Substitutions in an antibody Fv against an HI0074 family protein

The target was a bacterial nucleotidyltransferase substrate binding protein of the HI0074 family: MLELTSLEKALSSLEQAIVRSQREPMDEEVRDSVIQRFEYSYELSWKMLKRQLEIDSPTPVSIDAMGFKEMIRESAERGLINNPESWFEYRRQRNMTSHAYNEAKAKQVYKTALVFIQDAKTLLQNLKQRNV

The starting Fv, with VH and VL each numbered sequentially, was: VH: QVQLVQSGAEVKKPGASVKVSCKAFGYTSTDYVVHWVRQAPGQGLEWVGWIIILIGYTNYAQKFQGRVTMTRDTSISTAYMELSRLRSDDTAVYYCARSVPYRSPLDIWGQGTMVTVSS VL: DIQMTQSPSSVSASVGDRVTIACRASESEDSSLNWYQQRPGKAPQLLIYAASNLQSGVPSRFSGSGSGTDFTLTINSLQPEDFATYYCQQSDEYYWTFGGGTKLEIK

Predicted structure:
Amino acid sequence: MLELTSLEKALSSLEQAIVRSQREPMDEEVRDSVIQRFEYSYELSWKMLKRQLEIDSPTPVSIDAMGFKEMIRESAERGLINNPESWFEYRRQRNMTSHAYNEAKAKQVYKTALVFIQDAKTLLQNLKQRNV
Amino acid sequence: QVQLVQSGAEVKKPGASVKVSCKAFGYTSTDYVVHWVRQAPGQGLEWVGWIIILIGYTNYAQKFQGRVTMTRDTSISTAYMELSRLRSDDTAVYYCARSVPYRSPLDIWGQGTMVTVSS
Amino acid sequence: DIQMTQSPSSVSASVGDRVTIACRASESEDSSLNWYQQRPGKAPQLLIYAASNLQSGVPSRFSGSGSGTDFTLTINSLQPEDFATYYCQQSDEYYWTFGGGTKLEIK
């Protein structure tokens, strides 16, 4: 049984920051909160995806050996996520968070977080259904 | 301006536990990660783990899994690392350090806390 | 698991010398490579982040380069305060790894 509490907390906090950022669009601290919570939420989403694939696989060791793109495609094939190409982009943007202090990059990652939250909530719902 | 201040040196016997604190000054946001890194005398740096301050989620190096617990109290801007079942090779300086955001470098380091484990 | 190999483990040099320190990762990851300086008895300090970017307040005699699995830290025209131990560090989504360190000693 997969424990989803940390992912739930992360997505809730990201959603709260997104709502605030839309009310206070000129507040750079709130935007930075969205970016940082996106990073944590992506990391936890990835961790839960990997663990679910390990649970579902007769050979969990083979999951550990998968590269990133292979694991995303496998997750989509098993119905955990809908669009692998979106998840390739989320990882690319997550990798840019080390450069979040650059204004142009910060805006780019922020926009990605607004899209990511919907896919991440879908993943959470799919994970919950599989772990009833 | 921004700094991390750690609790003082500790002397412990094998089998005991130690809890080191790391208080943040000059930074009021909870959107950061605290890492713990240790250094045995004459040795290099060894990553112990991190805690996401906002949500309390932790990730530990495999070597320490089951012996380390990282917590925080956001009301006093303080992170904690507790290491249990101490042994002599746990003797080290334990540093806390901050990253913002999660994958960013460790830009602010605490002064270190010497933990000595001896019988 | 990313393993970080630094070379050399120590180097002796004189004030004014140019020194290059190498860091090799066991895997090419989409993660940042950082460099830290640790003076005797002090906490480490960030020097360089994302392979080549100088942290605020770091002298321009320090530079970093590299990509993939091979990275270098270069110190031009060594000063007395540069005699310290240098660590590379890389992170991924699960763990953080330091190199073994390079001790830079006065000749």
């Amino acid at each position: 049984m997969l424990e989803l509490t940390s992912l739930e907390k992360a997505l809730s906090s990201l959603e709260q920051a997104i709502v605030r950022s839309q009310r206070e669009p000129m507040d750079e601290e709130v935007r930075d909160s969205v970016i940082q919570r996106f990073e944590y939420s992506y990391e936890l989403s990835w961790k839960m995806l990997k663990r679910q694939l390990e649970i579902d696989s007769p050979t969990p060791v083979s999951i550990d050996a998968m590269g990133f793109k292979e694991m995303i495609r496998e997750s989509a094939e098993r119905g955990l996520i809908n669009n692998p190409e979106s998840w390739f982009e989320y990882r690319r943007q997550r990798n840019m968070t080390s450069h979040a202090y650059n204004e142009a990059k910060a805006k780019q990652v922020y926009k990605t977080a607004l899209v990511f939250i919907q896919d991440a909530k879908t993943l959470l719902q799919n994970l919950k259904q599989r772990n009833v | 301006q921004v700094q991390l201040v750690q609790s003082g040196a500790e002397v412990k016997k094998p089998g005991a536990s130690v809890k080191v604190s790391c208080k943040a000054f000059g930074y009021t946001s909870t959107d950061y990660v605290v890492h713990w890194v240790r250094q045995a005398p004459g040795q290099g740096l060894e990553w112990v783990g991190w805690i996401i301050i906002l949500i309390g989620y932790t990730n530990y190096a495999q070597k320490f899994q089951g012996r380390v617990t990282m917590t925080r109290d956001t009301s006093i801007s303080t992170a904690y690392m507790e290491l249990s079942r101490l042994r002599s090779d746990d003797t080290a300086v334990y540093y806390c350090a901050r990253s913002v955001p999660y994958r960013s470098p460790l830009d602010i380091w605490g002064q270190g806390t010497m933990v000595t484990v001896s019988s | 698991d990313i393993q970080m190999t630094q070379s050399p483990s120590s180097v002796s040099a004189s004030v004014g010398d140019r020194v290059t320190i190498a860091c090799r990762a066991s895997e090419s990851e989409d993660s940042s490579l950082n460099w830290y300086q640790q003076r005797p008895g002090k906490a480490p300090q960030l020097l360089i982040y994302a392979a080549s970017n100088l942290q605020s307040g770091v002298p321009s005699r320090f530079s970093g380069s590299g990509s993939g699995t091979d990275f270098t830290l270069t110190i031009n025209s060594l000063q007395p305060e540069d005699f310290a131990t240098y660590y590379c560090q890389q992170s991924d989504e699960y763990y953080w790894t330091f190199g073994g360190g390079t001790k830079l000693e006065i000749k």

All structures, and all verdicts on whether binding strengthened, weakened or held, were computed rather than measured.

The first mutant carried VH D31->Y in CDR-H1. The aspartate had hydrogen-bonded to target S33 and formed a salt bridge with target R37. In simulations of the complex, the mutant bound about as favorably as its parent, the starting design, which was retained. The Fv adopted a different pose, with the tyrosine against target Q36 and Y101 and hydrogen-bonded to target E39. These contacts may have offset those lost.

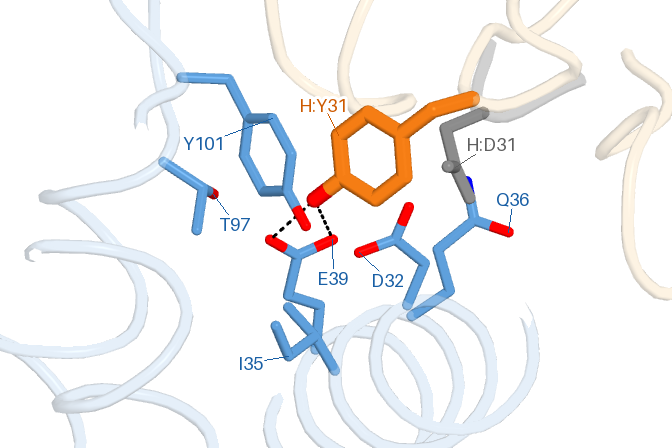
VH D31->Y near target Q36, E39 and Y101, with the parent laid onto the new pose and the old side chain gray, the new one orange and target residues blue. Here and below, any dashes link polar atoms that lie close in one sampled model; some don't hold up in repeat predictions, and the text doesn't count them.

VH D31->Q exchanged the same partner of target S33 and R37 for a neutral amide. This mutant's affinity was estimated to be lower than the parent's, and the aspartate stayed. No reliable pose emerged, so loss of the salt bridge without compensation is only a possible explanation.

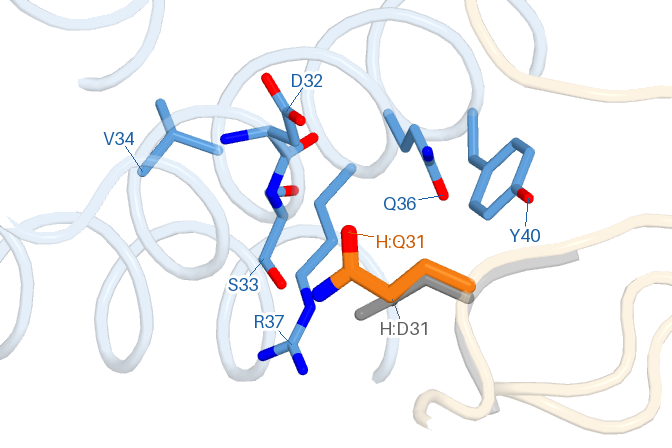
VH D31->Q, laid onto the parent's pose, near target S33, Q36 and R37.

VL D30->Q altered a CDR-L1 aspartate that lay against target N95 and hydrogen-bonded to it. The substitution yielded a predicted binder roughly equivalent to the parent and was not kept. Glutamine only grazed N95, and VH Y102 lost a backbone hydrogen bond to target E39, suggesting that neither bond was decisive here.

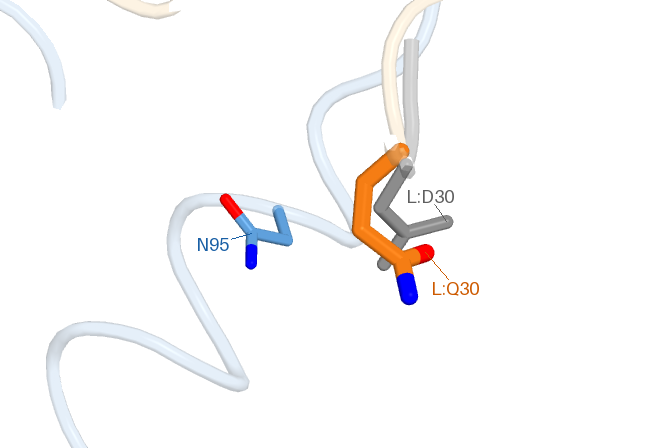
VL D30->Q beside target N95, with the parent laid onto the new pose.

VH R103->L changed a CDR-H3 arginine that made a backbone hydrogen bond to target E39 and rested against target R94 despite their like charges. With leucine there, predicted affinity fell, so arginine remained. The mutant could not be placed with confidence, leaving no contacts to explain the loss.

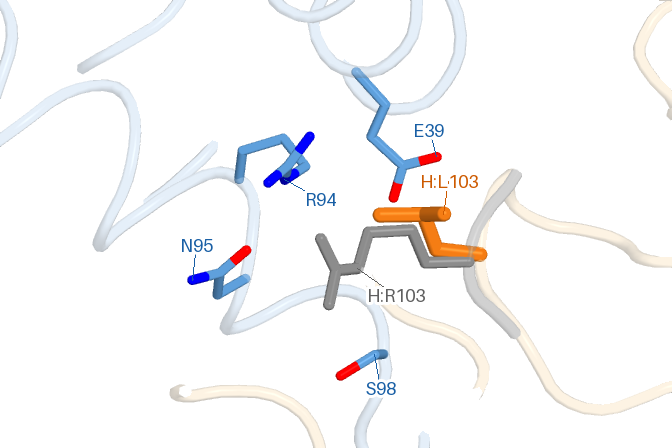
VH R103->L near target E39, R94, N95 and S98.

VH L54->E put an acid in CDR-H2 where leucine had leaned on target R37. In the modelled complex, this mutant bound more favorably and became the parent. Glutamate preserved the packing and added a salt bridge to R37. It probably suited the site because its methylene groups can lie along an arginine while its carboxylate pairs with the charge.

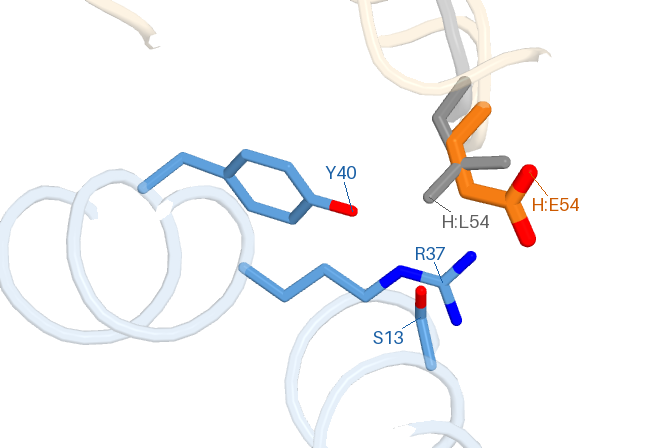
VH L54->E near target S13, R37 and Y40.

VL E93->F replaced a CDR-L3 glutamate that, in the new parent, only brushed target E43 and W46. Affinity was estimated to be much higher, and the substitution was carried forward. The ring settled against target Y40 and E43, while VL D30 gained a salt bridge to target R91. The gain plausibly came from trading a poorly engaged acid, next to another acid, for a broad packing surface.

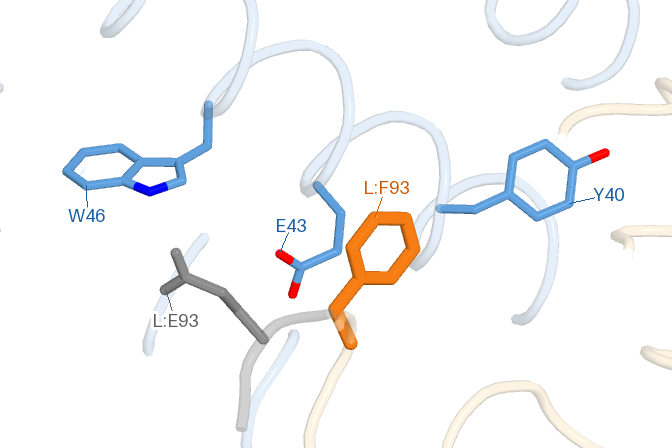
VL E93->F near target Y40, E43 and W46.

VH P101->S changed a CDR-H3 proline in contact with target Q36. Applied to the parent, it yielded a binder predicted to be tighter, and was adopted. Serine hydrogen-bonded to target E39, VH D31 and V100 gained backbone hydrogen bonds to target Q36, and VH Y102 gained a hydrogen bond to target E43, although VL Y94 lost its packing against target K47. Besides supplying a hydroxyl, the change may have let the loop settle, since proline restricts the backbone.

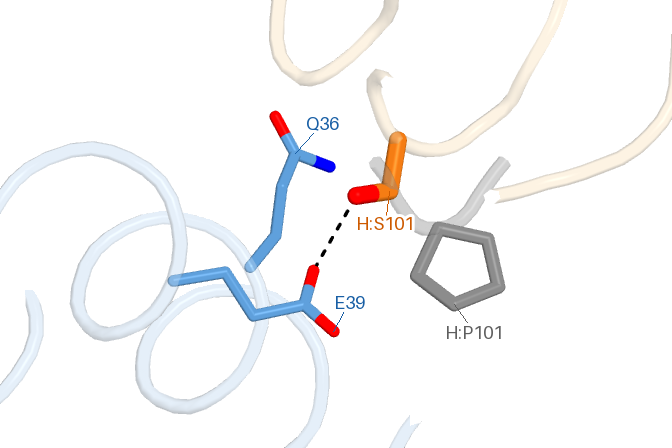
VH P101->S near target Q36 and E39.

VL A50->H enlarged a CDR-L2 residue that just reached target S98 and A100. When histidine went in, predicted affinity held, and the parent was unchanged. The ring rested on S98, a contact that apparently added little.

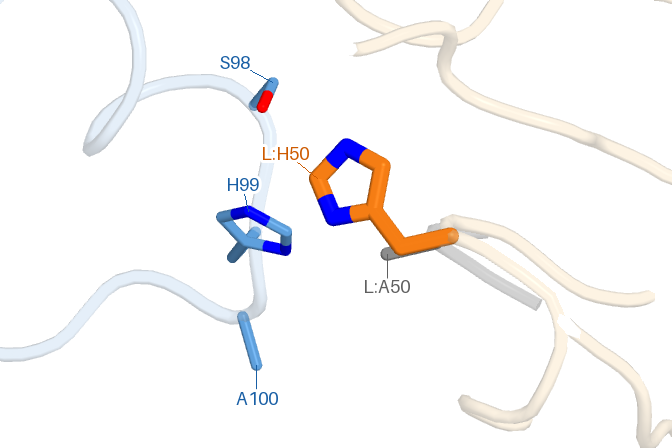
VL A50->H near target S98, H99 and A100.

VH R103->N shortened the arginine, which by now lay against target R94 and S98 and hydrogen-bonded to S98. In simulations, the mutant bound far less favorably than the parent and was discarded. Asparagine made only glancing contact with target E39, T97 and S98. Taken with the leucine result, this suggests that the position needed both reach and polar groups.

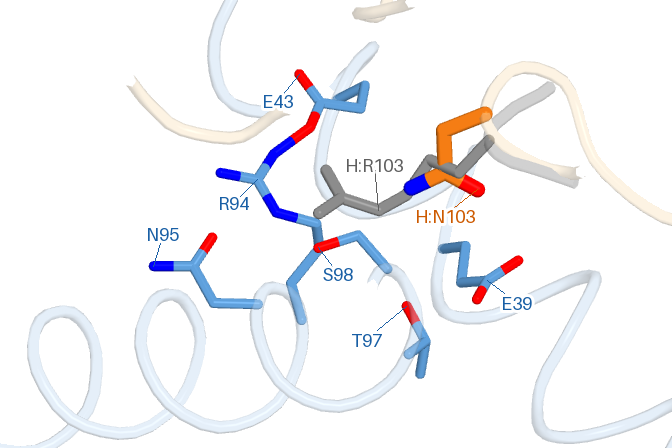
VH R103->N near target E39, R94, T97 and S98.

VL Y94->H swapped a CDR-L3 ring that scarcely met target K47. The estimated affinity was close to the parent's, and tyrosine stayed. Histidine packed against K47, while VH V100 exchanged its backbone hydrogen bond to target Q36 for simple packing. These small changes may have cancelled out.

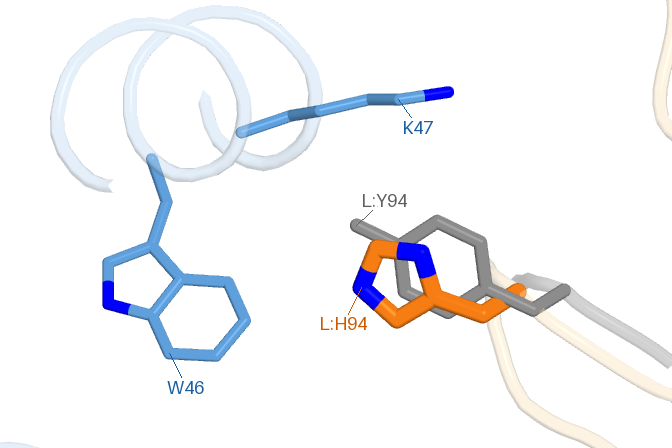
VL Y94->H near target W46 and K47.

VL S91->G removed a CDR-L3 side chain that had no consistent contact with the target. It produced a binder computed to be tighter, which became the parent. Glycine made no consistent contact either, so the contacts do not explain the gain. Its greater backbone freedom might have helped the loop.

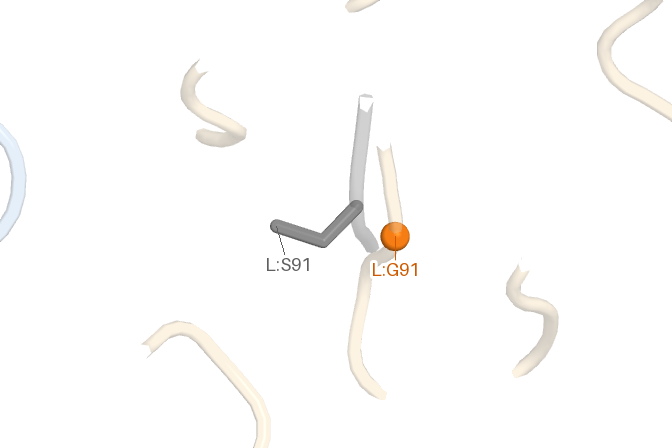
VL S91->G, with no target residue close enough to be drawn.

VL F93->N put a small amide in place of the ring, which now touched target Y40, E43 and L44. With this change, predicted affinity dropped, and phenylalanine was retained. Asparagine reached only E43, and VH E54 lost a hydrogen bond to target S13. New contacts elsewhere, with target Q36, R94 and K47, apparently could not replace the aromatic packing.

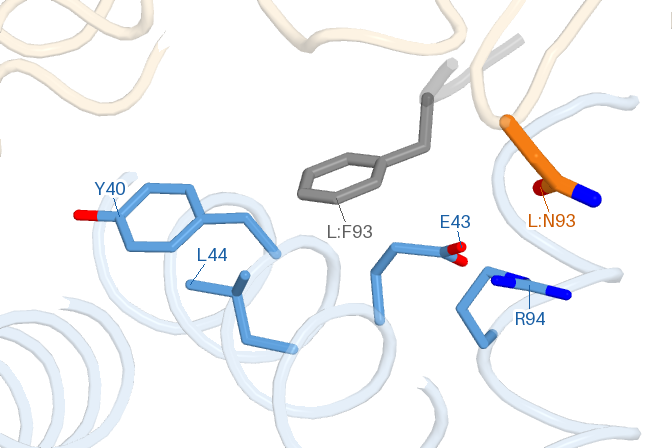
VL F93->N near target Y40, E43, L44 and R94.

VL F93->E restored the starting residue at that same patch of target Y40, E43 and L44. In the modelled complex, the mutant bound less favorably than the parent and was set aside. Glutamate touched E43 and formed salt bridges with target R91 and R94, but left Y40 and L44, while VH E54 lost its hold on target S13 and R37. Nonpolar packing seemed worth more at this position than charge pairing.

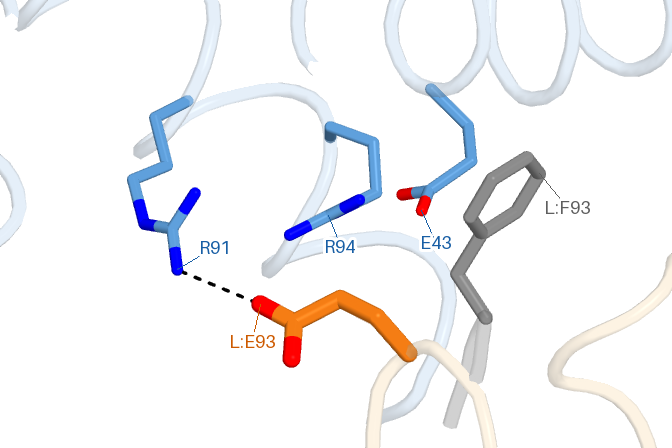
VL F93->E near target E43, R91 and R94, with the parent laid onto the new pose.

VH Y57->I changed a CDR-H2 tyrosine that sat against target S6 and L44 and hydrogen-bonded to target K47. Affinity was estimated to be below the parent's, so tyrosine was kept. Isoleucine touched only S6. It has no hydroxyl to offer K47 and was probably too short to reach L44.

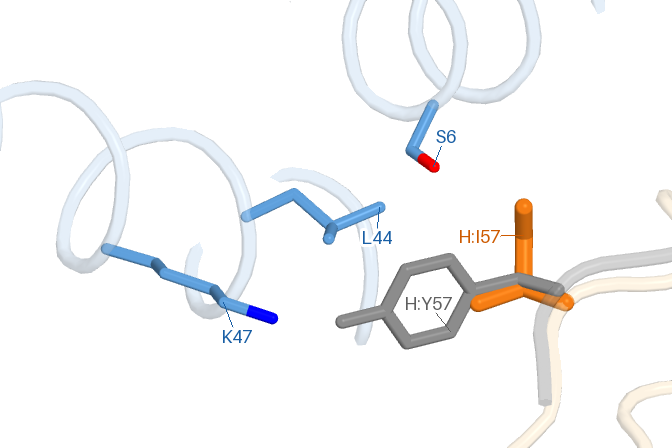
VH Y57->I near target S6, L44 and K47.

VH D31->W placed a large ring where aspartate still engaged target S33 and R37. The result was a binder predicted to be much looser, and it was not adopted. Tryptophan lay against target S33, Q36 and R37 without the hydrogen bond or salt bridge, and VH E54 stopped packing against R37. Unlike tyrosine in the earlier parent, it found no replacement hydrogen bond, which may partly explain the difference.

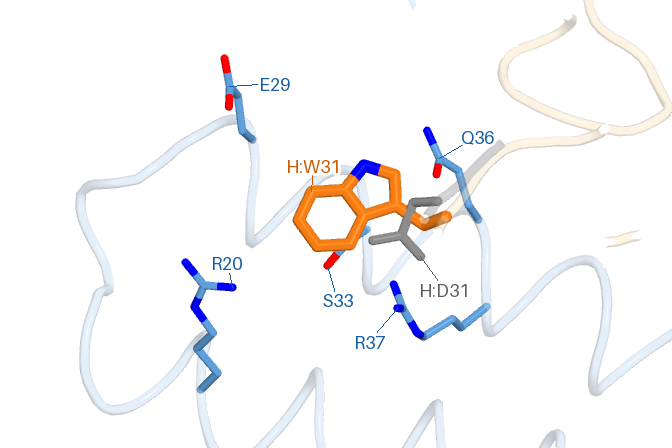
VH D31->W near target S33, Q36 and R37.

The best design combined VH L54->E and P101->S with VL S91->G and E93->F. Its interface was confidently modelled, and it was predicted to bind far better than the starting Fv. Its sequence was: VH: QVQLVQSGAEVKKPGASVKVSCKAFGYTSTDYVVHWVRQAPGQGLEWVGWIIIEIGYTNYAQKFQGRVTMTRDTSISTAYMELSRLRSDDTAVYYCARSVSYRSPLDIWGQGTMVTVSS VL: DIQMTQSPSSVSASVGDRVTIACRASESEDSSLNWYQQRPGKAPQLLIYAASNLQSGVPSRFSGSGSGTDFTLTINSLQPEDFATYYCQQGDFYYWTFGGGTKLEIK

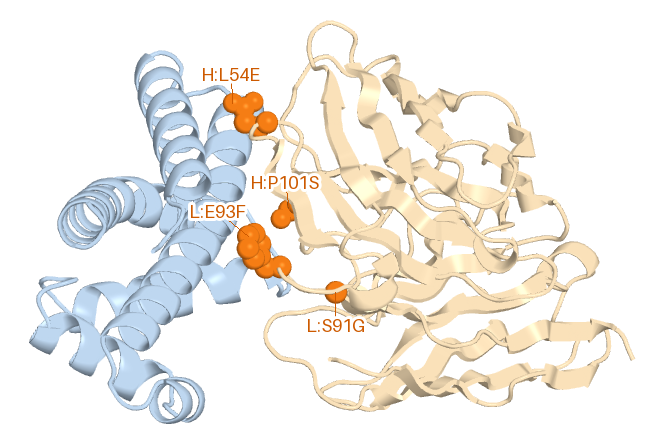
The final complex, with the target pale blue, the binder pale orange and side chains that differ from the start as orange spheres.

Against this target, the predictions favored nonpolar packing around target Y40 and L44, supplied by VL F93 and VH I52, I55, Y57 and Y102. The two tyrosines also hydrogen-bonded to target K47 and E43, respectively. Acids suited the flanking arginines, with VH D31 and E54 at target R37 and VL D30 at target R91 and R94, although the charge of VL D30 was dispensable in the starting design. In CDR-H3, the predictions favored a small hydrogen-bond donor at VH 101, facing target E39, and a long polar arginine at VH 103, reaching target T97 and S98. Glycine was preferred at VL 91 for reasons that remained unclear. The changes to avoid, by these predictions, were shortening VH R103, removing the ring at VL 93 or VH 57, and giving up the polar bonds of VH D31 without replacing them.